User: How does a nanobody grip a surface that mixes charged and polar side chains with only scattered hydrophobic ones?

Reply: Polar groups give up water on binding, so they need well-placed partners, while hydrophobic ones need a close fit. That is the problem at this largely helical site on the NifU N-terminal domain-containing protein of Mycoplasmopsis pullorum. All structures and outcomes here come from computation, not experiment.

User: The target sequence is: MHFNPNQAREIIMNNYSYVLKNKTILNQPTTVYSDSCADTLMYEITTQDEHISKIDFNAKGCAIFLASTKILFDLIQNKSFEEALKIIELFQIFVNQQRELNDEELSQISDLWVFYNVKTHLNRVNCALVSANEIKSKLI

The starting nanobody, numbered sequentially and not by an antibody scheme, is: EVQLVESGGGLVQAGGSLRLSCVASGIDLSKNTNAWYRQPPGNERDWVATIIGKVTLYADSVKGRFTVSRDNAKNTLYLQMNSLEPEDTATYYCWDSKNNIWGQGTLVTVSS

This is the structural model for those sequences.
């Protein structure tokens, strides 16, 4: 599998820029702080019948954290908890390079493919997984 | 307004070929992951093929027979279907990841 690094960087920067330019009104958000850096996530999740109807968020932090949060939340909206948890599990496997994903699995993580190379920079793995780990803990 | 419109479906004999098109408006397909799904009559929607970056991915049942491609200048996703079998009968949908949006579908019927 050969990923285009220029395309990945472009997608990361576009999603990062979107988060910087767009703020959402939150009523009673859950706040998450990264242990090791200044990454902050504030979010509200709306659920119906074990489906994620909507996730609203505001966030501050590094480009990898902001982009992974935006891409993940877009992907899991309107998904069942089971589908969202599967996507998150595959993303964790993918970013940590625990094994190669097959075609169907890679299709399921969709635009999260752009984080294929974060493991070469140890701190970037943590940034990429902040929101994935948080949502997983809430859905279990 | 973001919209996906599929076309190219129809009735074809087994062994035949069809090319489906999915024209996008209001969104740039080249920036996103795009996929084809199909829903056989009375069944759930199944994954068929995905274009992710410059890489193409296929379900085992269609690998070697179907080809997904994208023409960025026409903002169009294609599915070339060869060696069609009756079990390929379904409504085919295109999907765009960014907006999580589906087209209305195009019916493919493969007769024996």
């Amino acid at each position: 599998m050969h990923f285009n690094p220029n395309q990945a960087r472009e997608i990361i920067m576009n999603n990062y820029s979107y988060v910087l330019k767009n703020k959402t009104i939150l009523n009673q958000p859950t706040t998450v702080y990264s242990d090791s850096c200044a990454d902050t996530l504030m979010y509200e999740i709306t659920t119906q019948d074990e489906h994620i109807s909507k996730i609203d968020f505001n966030a501050k932090g590094c480009a990898i954290f902001l982009a992974s949060t935006k891409i993940l939340f877009d992907l899991i909206q309107n998904k069942s908890f089971e589908e969202a948890l599967k996507i998150i599990e595959l993303f964790q496997i993918f970013v940590n390079q625990q094994r190669e994903l097959n075609d169907e699995e890679l299709s399921q993580i969709s635009d999260l493919w752009v984080f294929y190379n974060v493991k070469t920079h140890l701190n970037r793995v943590n940034c990429a997984l902040v929101s994935a780990n948080e949502i997983k803990s809430k859905l279990i | 307004e973001v919209q996906l419109v599929e076309s190219g479906g129809g009735l074809v004999q087994a062994g035949g070929s069809l090319r489906l098109s999915c024209v996008a408006s209001g969104i740039d397909l080249s920036k996103n992951t795009n996929a084809w799904y199909r829903q056989p009559p009375g069944n759930e929607r199944d994954w068929v093929a995905t274009i992710i970056g410059k890489v193409t991915l296929y379900a085992d049942s269609v690998k070697g027979r179907f080809t997904v491609s994208r023409d960025n200048a026409k903002n169009t996703l294609y599915l070339q279907m060869n060696s069609l079998e009756p079990e390929d009968t379904a409504t085919y949908y295109c999907w765009d990841s960014k907006n999580n949006i589906w087209g209305q579908g195009t019916l493919v019927t493969v007769s024996s």

Each variant is built on the best design so far, the incumbent. In CDR3, Ser97 hydrogen-bonds to target Asp111, and Asn100 grazes target residues 77 to 79. Would S97Q+N100S be worth keeping?

Reply: No, predicted binding declines sharply. No reliable pose emerges, and the two changes cannot be judged separately.

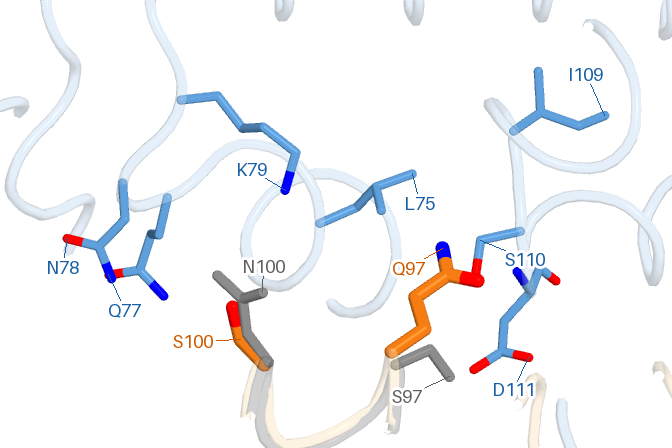
S97Q+N100S overlaid on the earlier pose near target Leu75, Asn78 and Asp111, with old side chains gray, new ones orange and target residues blue. Throughout, dashed lines are the polar contacts of just the one model drawn; the discussion ignores those that don't recur across predictions.

User: Tyr58 in CDR2 makes a backbone hydrogen bond to target Asp103. Is Y58L+S97L worth synthesizing?

Reply: No, it is predicted to bind far worse, and its placement is uncertain. Leucine cannot supply the hydroxyl of Ser97, but either change could be responsible.

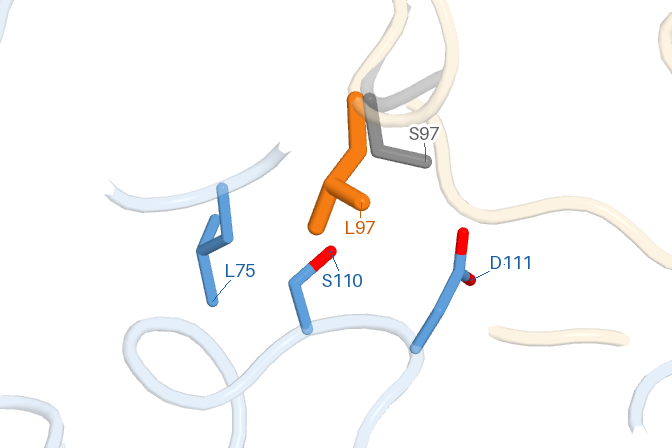
S97L overlaid on the earlier pose near target Leu75, Ser110 and Asp111.

User: At the same two positions, would Y58R+S97Y be expected to bind less well than the incumbent?

Reply: Yes, less well in the model. Without a trustworthy pose, the contacts offer no explanation.

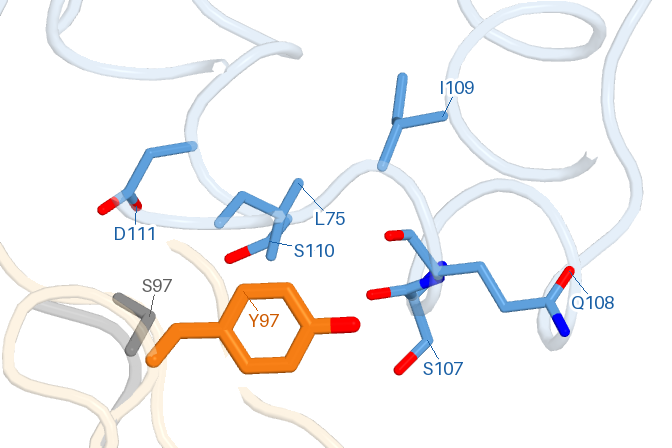
S97Y overlaid on the earlier pose near target Leu75, Ser110 and Asp111.

User: Thr33 in CDR1 rests on target Ser110 and, like Ser97, hydrogen-bonds to target Asp111. How does T33S+S97Q compare?

Reply: It outperforms the incumbent in predicted affinity and replaces it. The pose shifts, and Ser33 only brushes target Ser110. Gln97 packs on target Leu75, hydrogen-bonds to its backbone, and uses its own backbone to bond with target Lys79. Binder Asn100 gains a hydrogen bond to the backbone of target Asn78.

These gains seem to outweigh losing the Asp111 bonds from both positions, Trp47's hydrogen bond to target Ser107 and Ile52's contact with target Trp113. Binder Lys98 also moves away from the like charge of target Lys70. The credit belongs to the pair of changes.

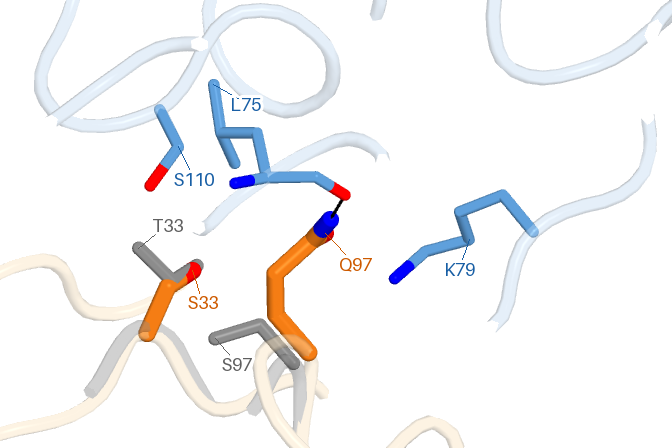
T33S+S97Q near target Leu75, Lys79 and Ser110, with the old binder laid onto the new pose.

User: Besides that new bond, Asn100 now lies against target Lys79. If N100S alone were adopted, would it be worth keeping?

Reply: No, computed binding drops steeply. Serine keeps the bond to target Asn78 and trades packing on Lys79 for a hydrogen bond. The larger amide's packing may matter more, and this change may also have hurt the first variant.

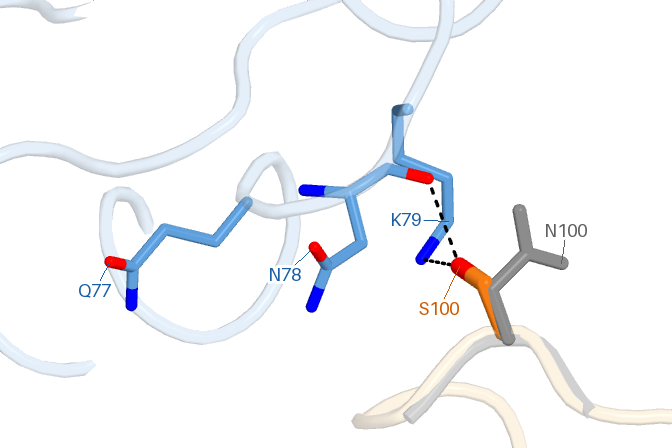
N100S beside target Gln77, Asn78 and Lys79.

User: Ile52 in CDR2 packs against target Ser110 and Asp111, while Lys98 in CDR3 skims target residues 77 to 79. Is I52S+K98H worth making?

Reply: No, it is expected to bind much worse, with no dependable pose. Lost hydrophobic bulk at 52 or lost charge at 98 could contribute.

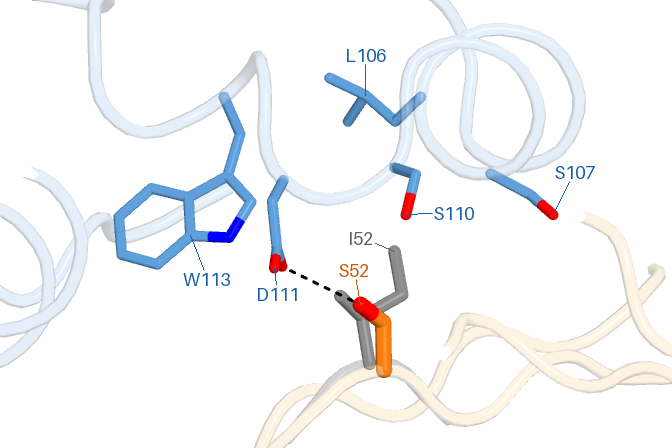
I52S near target Ser110, Asp111 and Trp113.

User: Ser33 has only its light contact with target Ser110. Would S33N+I52T weaken predicted binding?

Reply: Yes, greatly, and the model cannot place it with confidence. Threonine keeps isoleucine's branching but is smaller and polar, which may cost packing. The effect of Asn33 cannot be separated from that.

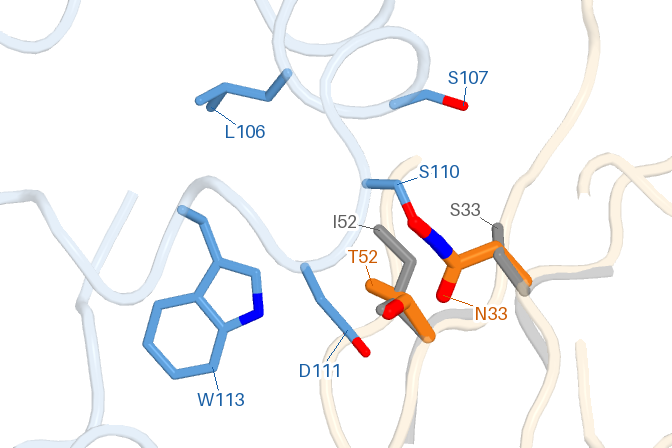
S33N+I52T near target Ser110, Asp111 and Trp113.

User: Asn99 in CDR3 hardly reaches target Asn78. How does I52S+N99E compare?

Reply: It falls short in predicted affinity. Ser52 hydrogen-bonds to target Asp111, Glu99 stays peripheral, and Lys98 gains a backbone bond to target Asn78. The new bonds may not repay isoleucine's lost packing, though the added negative charge could also be at fault.

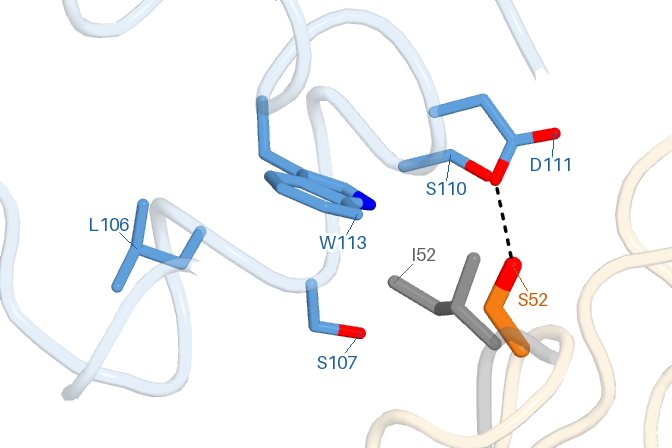
I52S near target Ser107, Ser110 and Asp111.

User: Back at Ser33, on the edge of target Ser110, would S33D be worth adopting?

Reply: No, modelled binding declines sharply and the pose becomes uncertain. A carboxylate may be unwelcome near target Asp111, or simply too large.

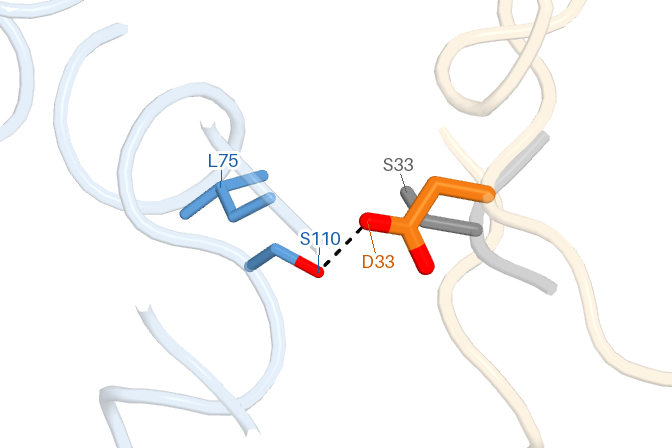
S33D near target Leu75 and Ser110.

User: In the current pose, Tyr58 makes only slight contact with target Asp103. Is Y58N worth synthesizing?

Reply: Probably not; predicted binding looks unchanged, so the incumbent stays. Asn58 is equally marginal, and Lys98 gains its backbone bond to target Asn78. The aromatic ring seems to contribute little.

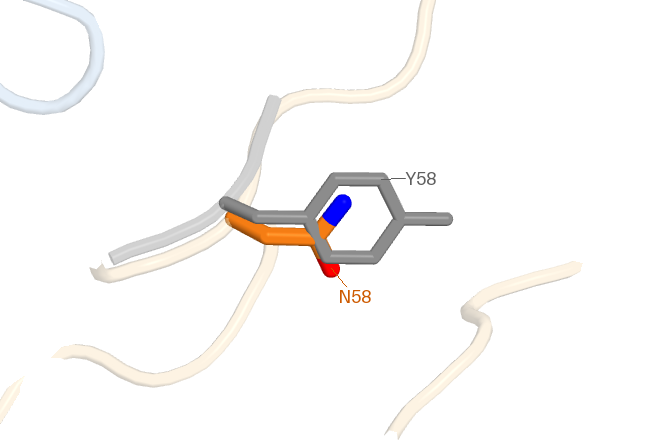
Y58N, with no target residue close enough to be drawn.

User: The incumbent's Lys98 still only skims target Gln77, Asn78 and Lys79. Would K98R be expected to bind less well?

Reply: No, it is predicted to bind better and becomes the incumbent. Arg98 packs on target Asp74 and forms a salt bridge with it, restoring a pairing that lysine made in the starting pose. It also makes the backbone bond to target Asn78. Arginine's long reach and broad guanidinium group probably suit Asp74 well enough to offset repulsion from target Lys70 nearby.

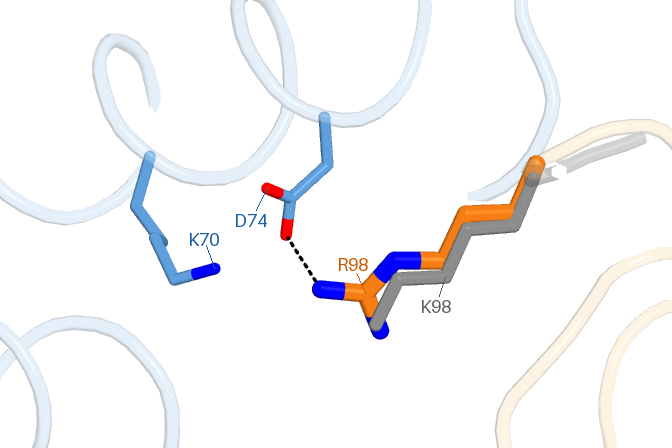
K98R beside target Lys70 and Asp74.

User: With Arg98 paired to target Asp74, how does R98H compare?

Reply: It falls far short in computed affinity. Histidine keeps the packing on Asp74 and the backbone bond to target Asn78, but the salt bridge disappears, as does Ile52's packing on target Asp111. Being shorter and mostly neutral, histidine avoids the repulsion from target Lys70, but the ion pair appears to be worth more.

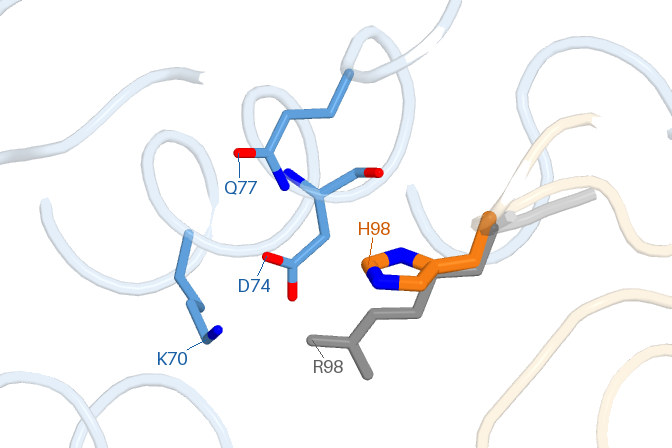
R98H near target Lys70, Asp74 and Gln77.

User: Ile52 sits on target Ser110 and Asp111, and Gln97 engages target Leu75 and Lys79. Would I52F+Q97D be worth keeping?

Reply: No, predicted binding falls heavily, with no convincing pose. The ring may crowd position 52, or the shorter, charged aspartate may fail to replace glutamine as a hydrogen-bond donor.

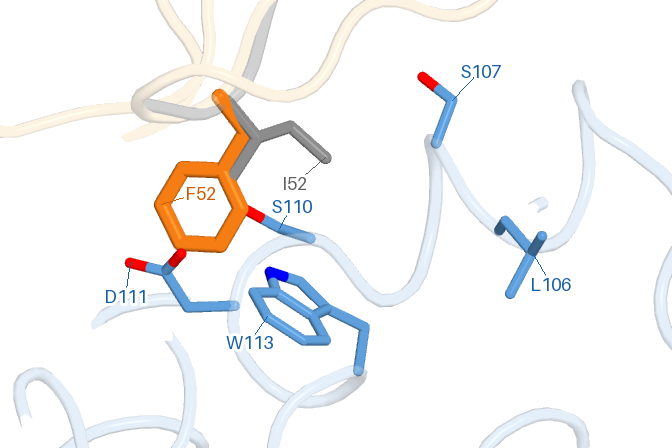
I52F overlaid on the earlier pose near target Ser110, Asp111 and Trp113.

User: Leu57 in CDR2 nestles among target Met1, Asp103, Leu106 and Ser107. Is L57W worth making?

Reply: No, it is expected to bind far worse, and no clear binding mode appears. The indole is probably too big for that space.

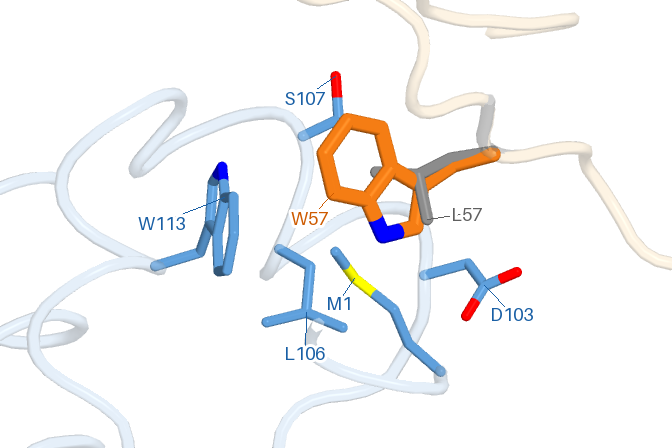
L57W overlaid on the earlier pose among target Met1, Asp103, Leu106 and Ser107.

User: At the same spot, would L57G lower predicted affinity?

Reply: Yes, by a wide margin, again without a settled pose. Glycine removes the packing side chain and may loosen the backbone. Together, the two variants suggest a space sized for something like leucine.

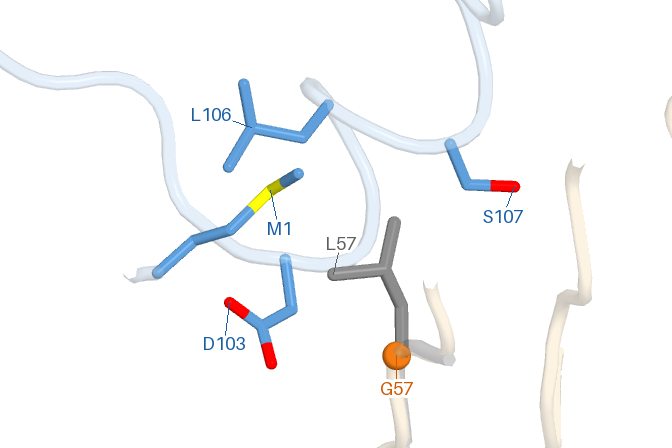
L57G overlaid on the earlier pose among target Met1, Asp103, Leu106 and Ser107.

User: Val55 in CDR2 contacts target Met1 and Trp113, and Asn99 remains at the fringe of target Asn78. How does V55L+N99S compare?

Reply: It beats the incumbent in predicted affinity and takes its place. Leu55 packs on Trp113 but leaves Met1, Ser99 stays marginal, and Tyr58 regains its backbone bond to target Asp103. The longer leucine may fit the indole better, although neither change is tested alone.

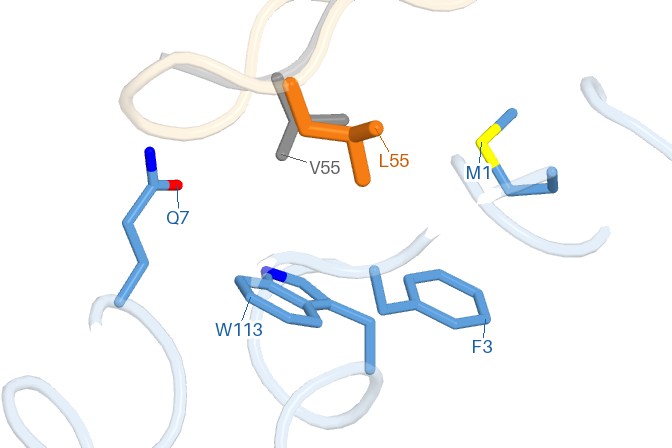
V55L near target Met1, Phe3, Gln7 and Trp113.

User: Ile52 still packs on target Ser110 and Asp111. Would I52V be worth adopting?

Reply: No, modelled binding declines. Valine keeps both contacts and adds one with target Trp113, so the contacts do not explain the loss. Having one carbon fewer may make the fit less snug.

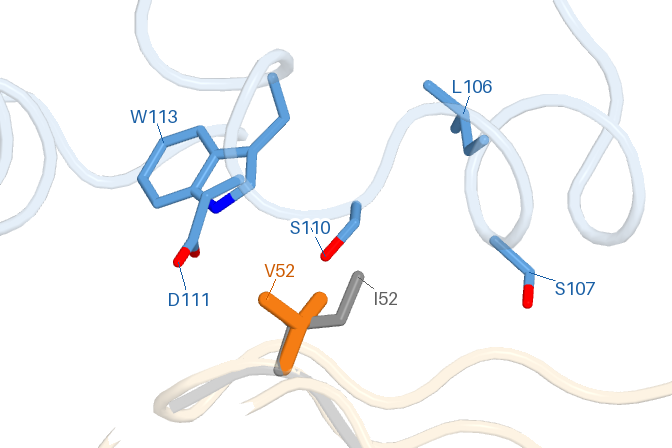
I52V near target Ser110, Asp111 and Trp113.

User: Tyr58 has its backbone bond to target Asp103, and Asn100 engages target Asn78 and Lys79. Is Y58P+N100T worth synthesizing?

Reply: No, it is predicted to bind much worse and has no credible pose. Proline lacks a backbone NH and restricts the chain, while threonine lacks asparagine's amide. Either could be the cause.

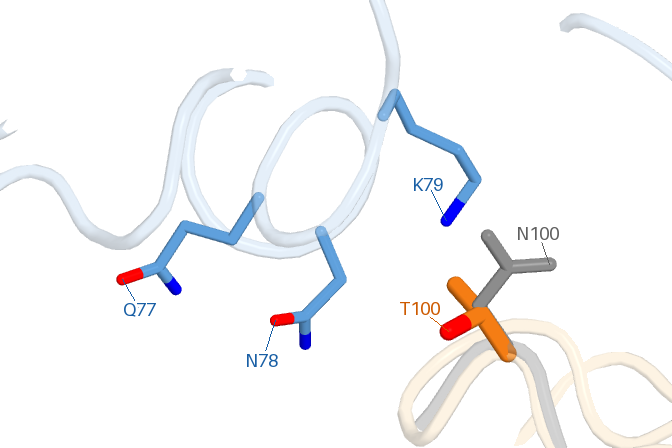
N100T overlaid on the earlier pose near target Gln77, Asn78 and Lys79.

User: Which design is best overall?

Reply: The one carrying T33S+V55L+S97Q+K98R+N99S, which has a confidently modelled interface and is predicted to bind far better than the start.

Its sequence is: EVQLVESGGGLVQAGGSLRLSCVASGIDLSKNSNAWYRQPPGNERDWVATIIGKLTLYADSVKGRFTVSRDNAKNTLYLQMNSLEPEDTATYYCWDQRSNIWGQGTLVTVSS

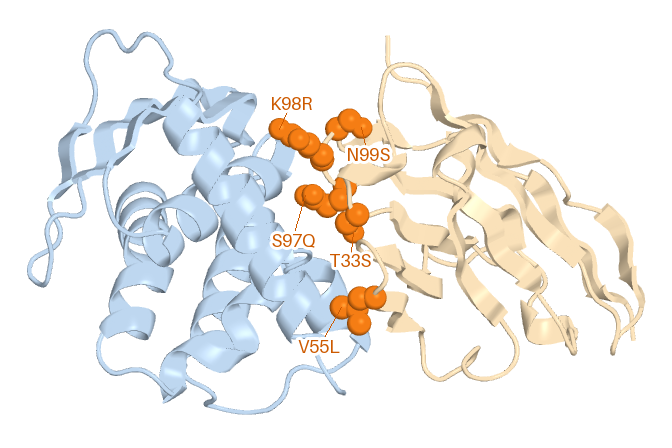
The whole final complex, with the target pale blue, the binder pale orange and side chains that differ from the start as orange spheres.

User: What does this target want from a binder?

Reply: The predictions favor well-fitted aliphatic side chains in CDR2: Ile52 on target Ser110 and Asp111, Leu57 on target Asp103, Leu106 and Ser107, and, less certainly, Leu55 on target Trp113.

In CDR3 they favor polar groups with reach: Arg98 paired with target Asp74, Asn100 against target Asn78 and Lys79, and Gln97 bonded to the backbone of target Leu75. Gln97's gain is seen only alongside a small Ser33.

Supporting contacts, never varied, come from binder Trp47 and Thr50 around target Ser107, Lys54 on target Gln7, and Lys63 in a salt bridge with target Asp103. Position 58 tolerates asparagine, and 99 makes little contact.

The predictions argue against tryptophan or glycine at 57, shrinking Ile52, aspartate at 33, histidine at 98 and serine at 100. An extra hydrogen bond does not reliably make up for lost packing here.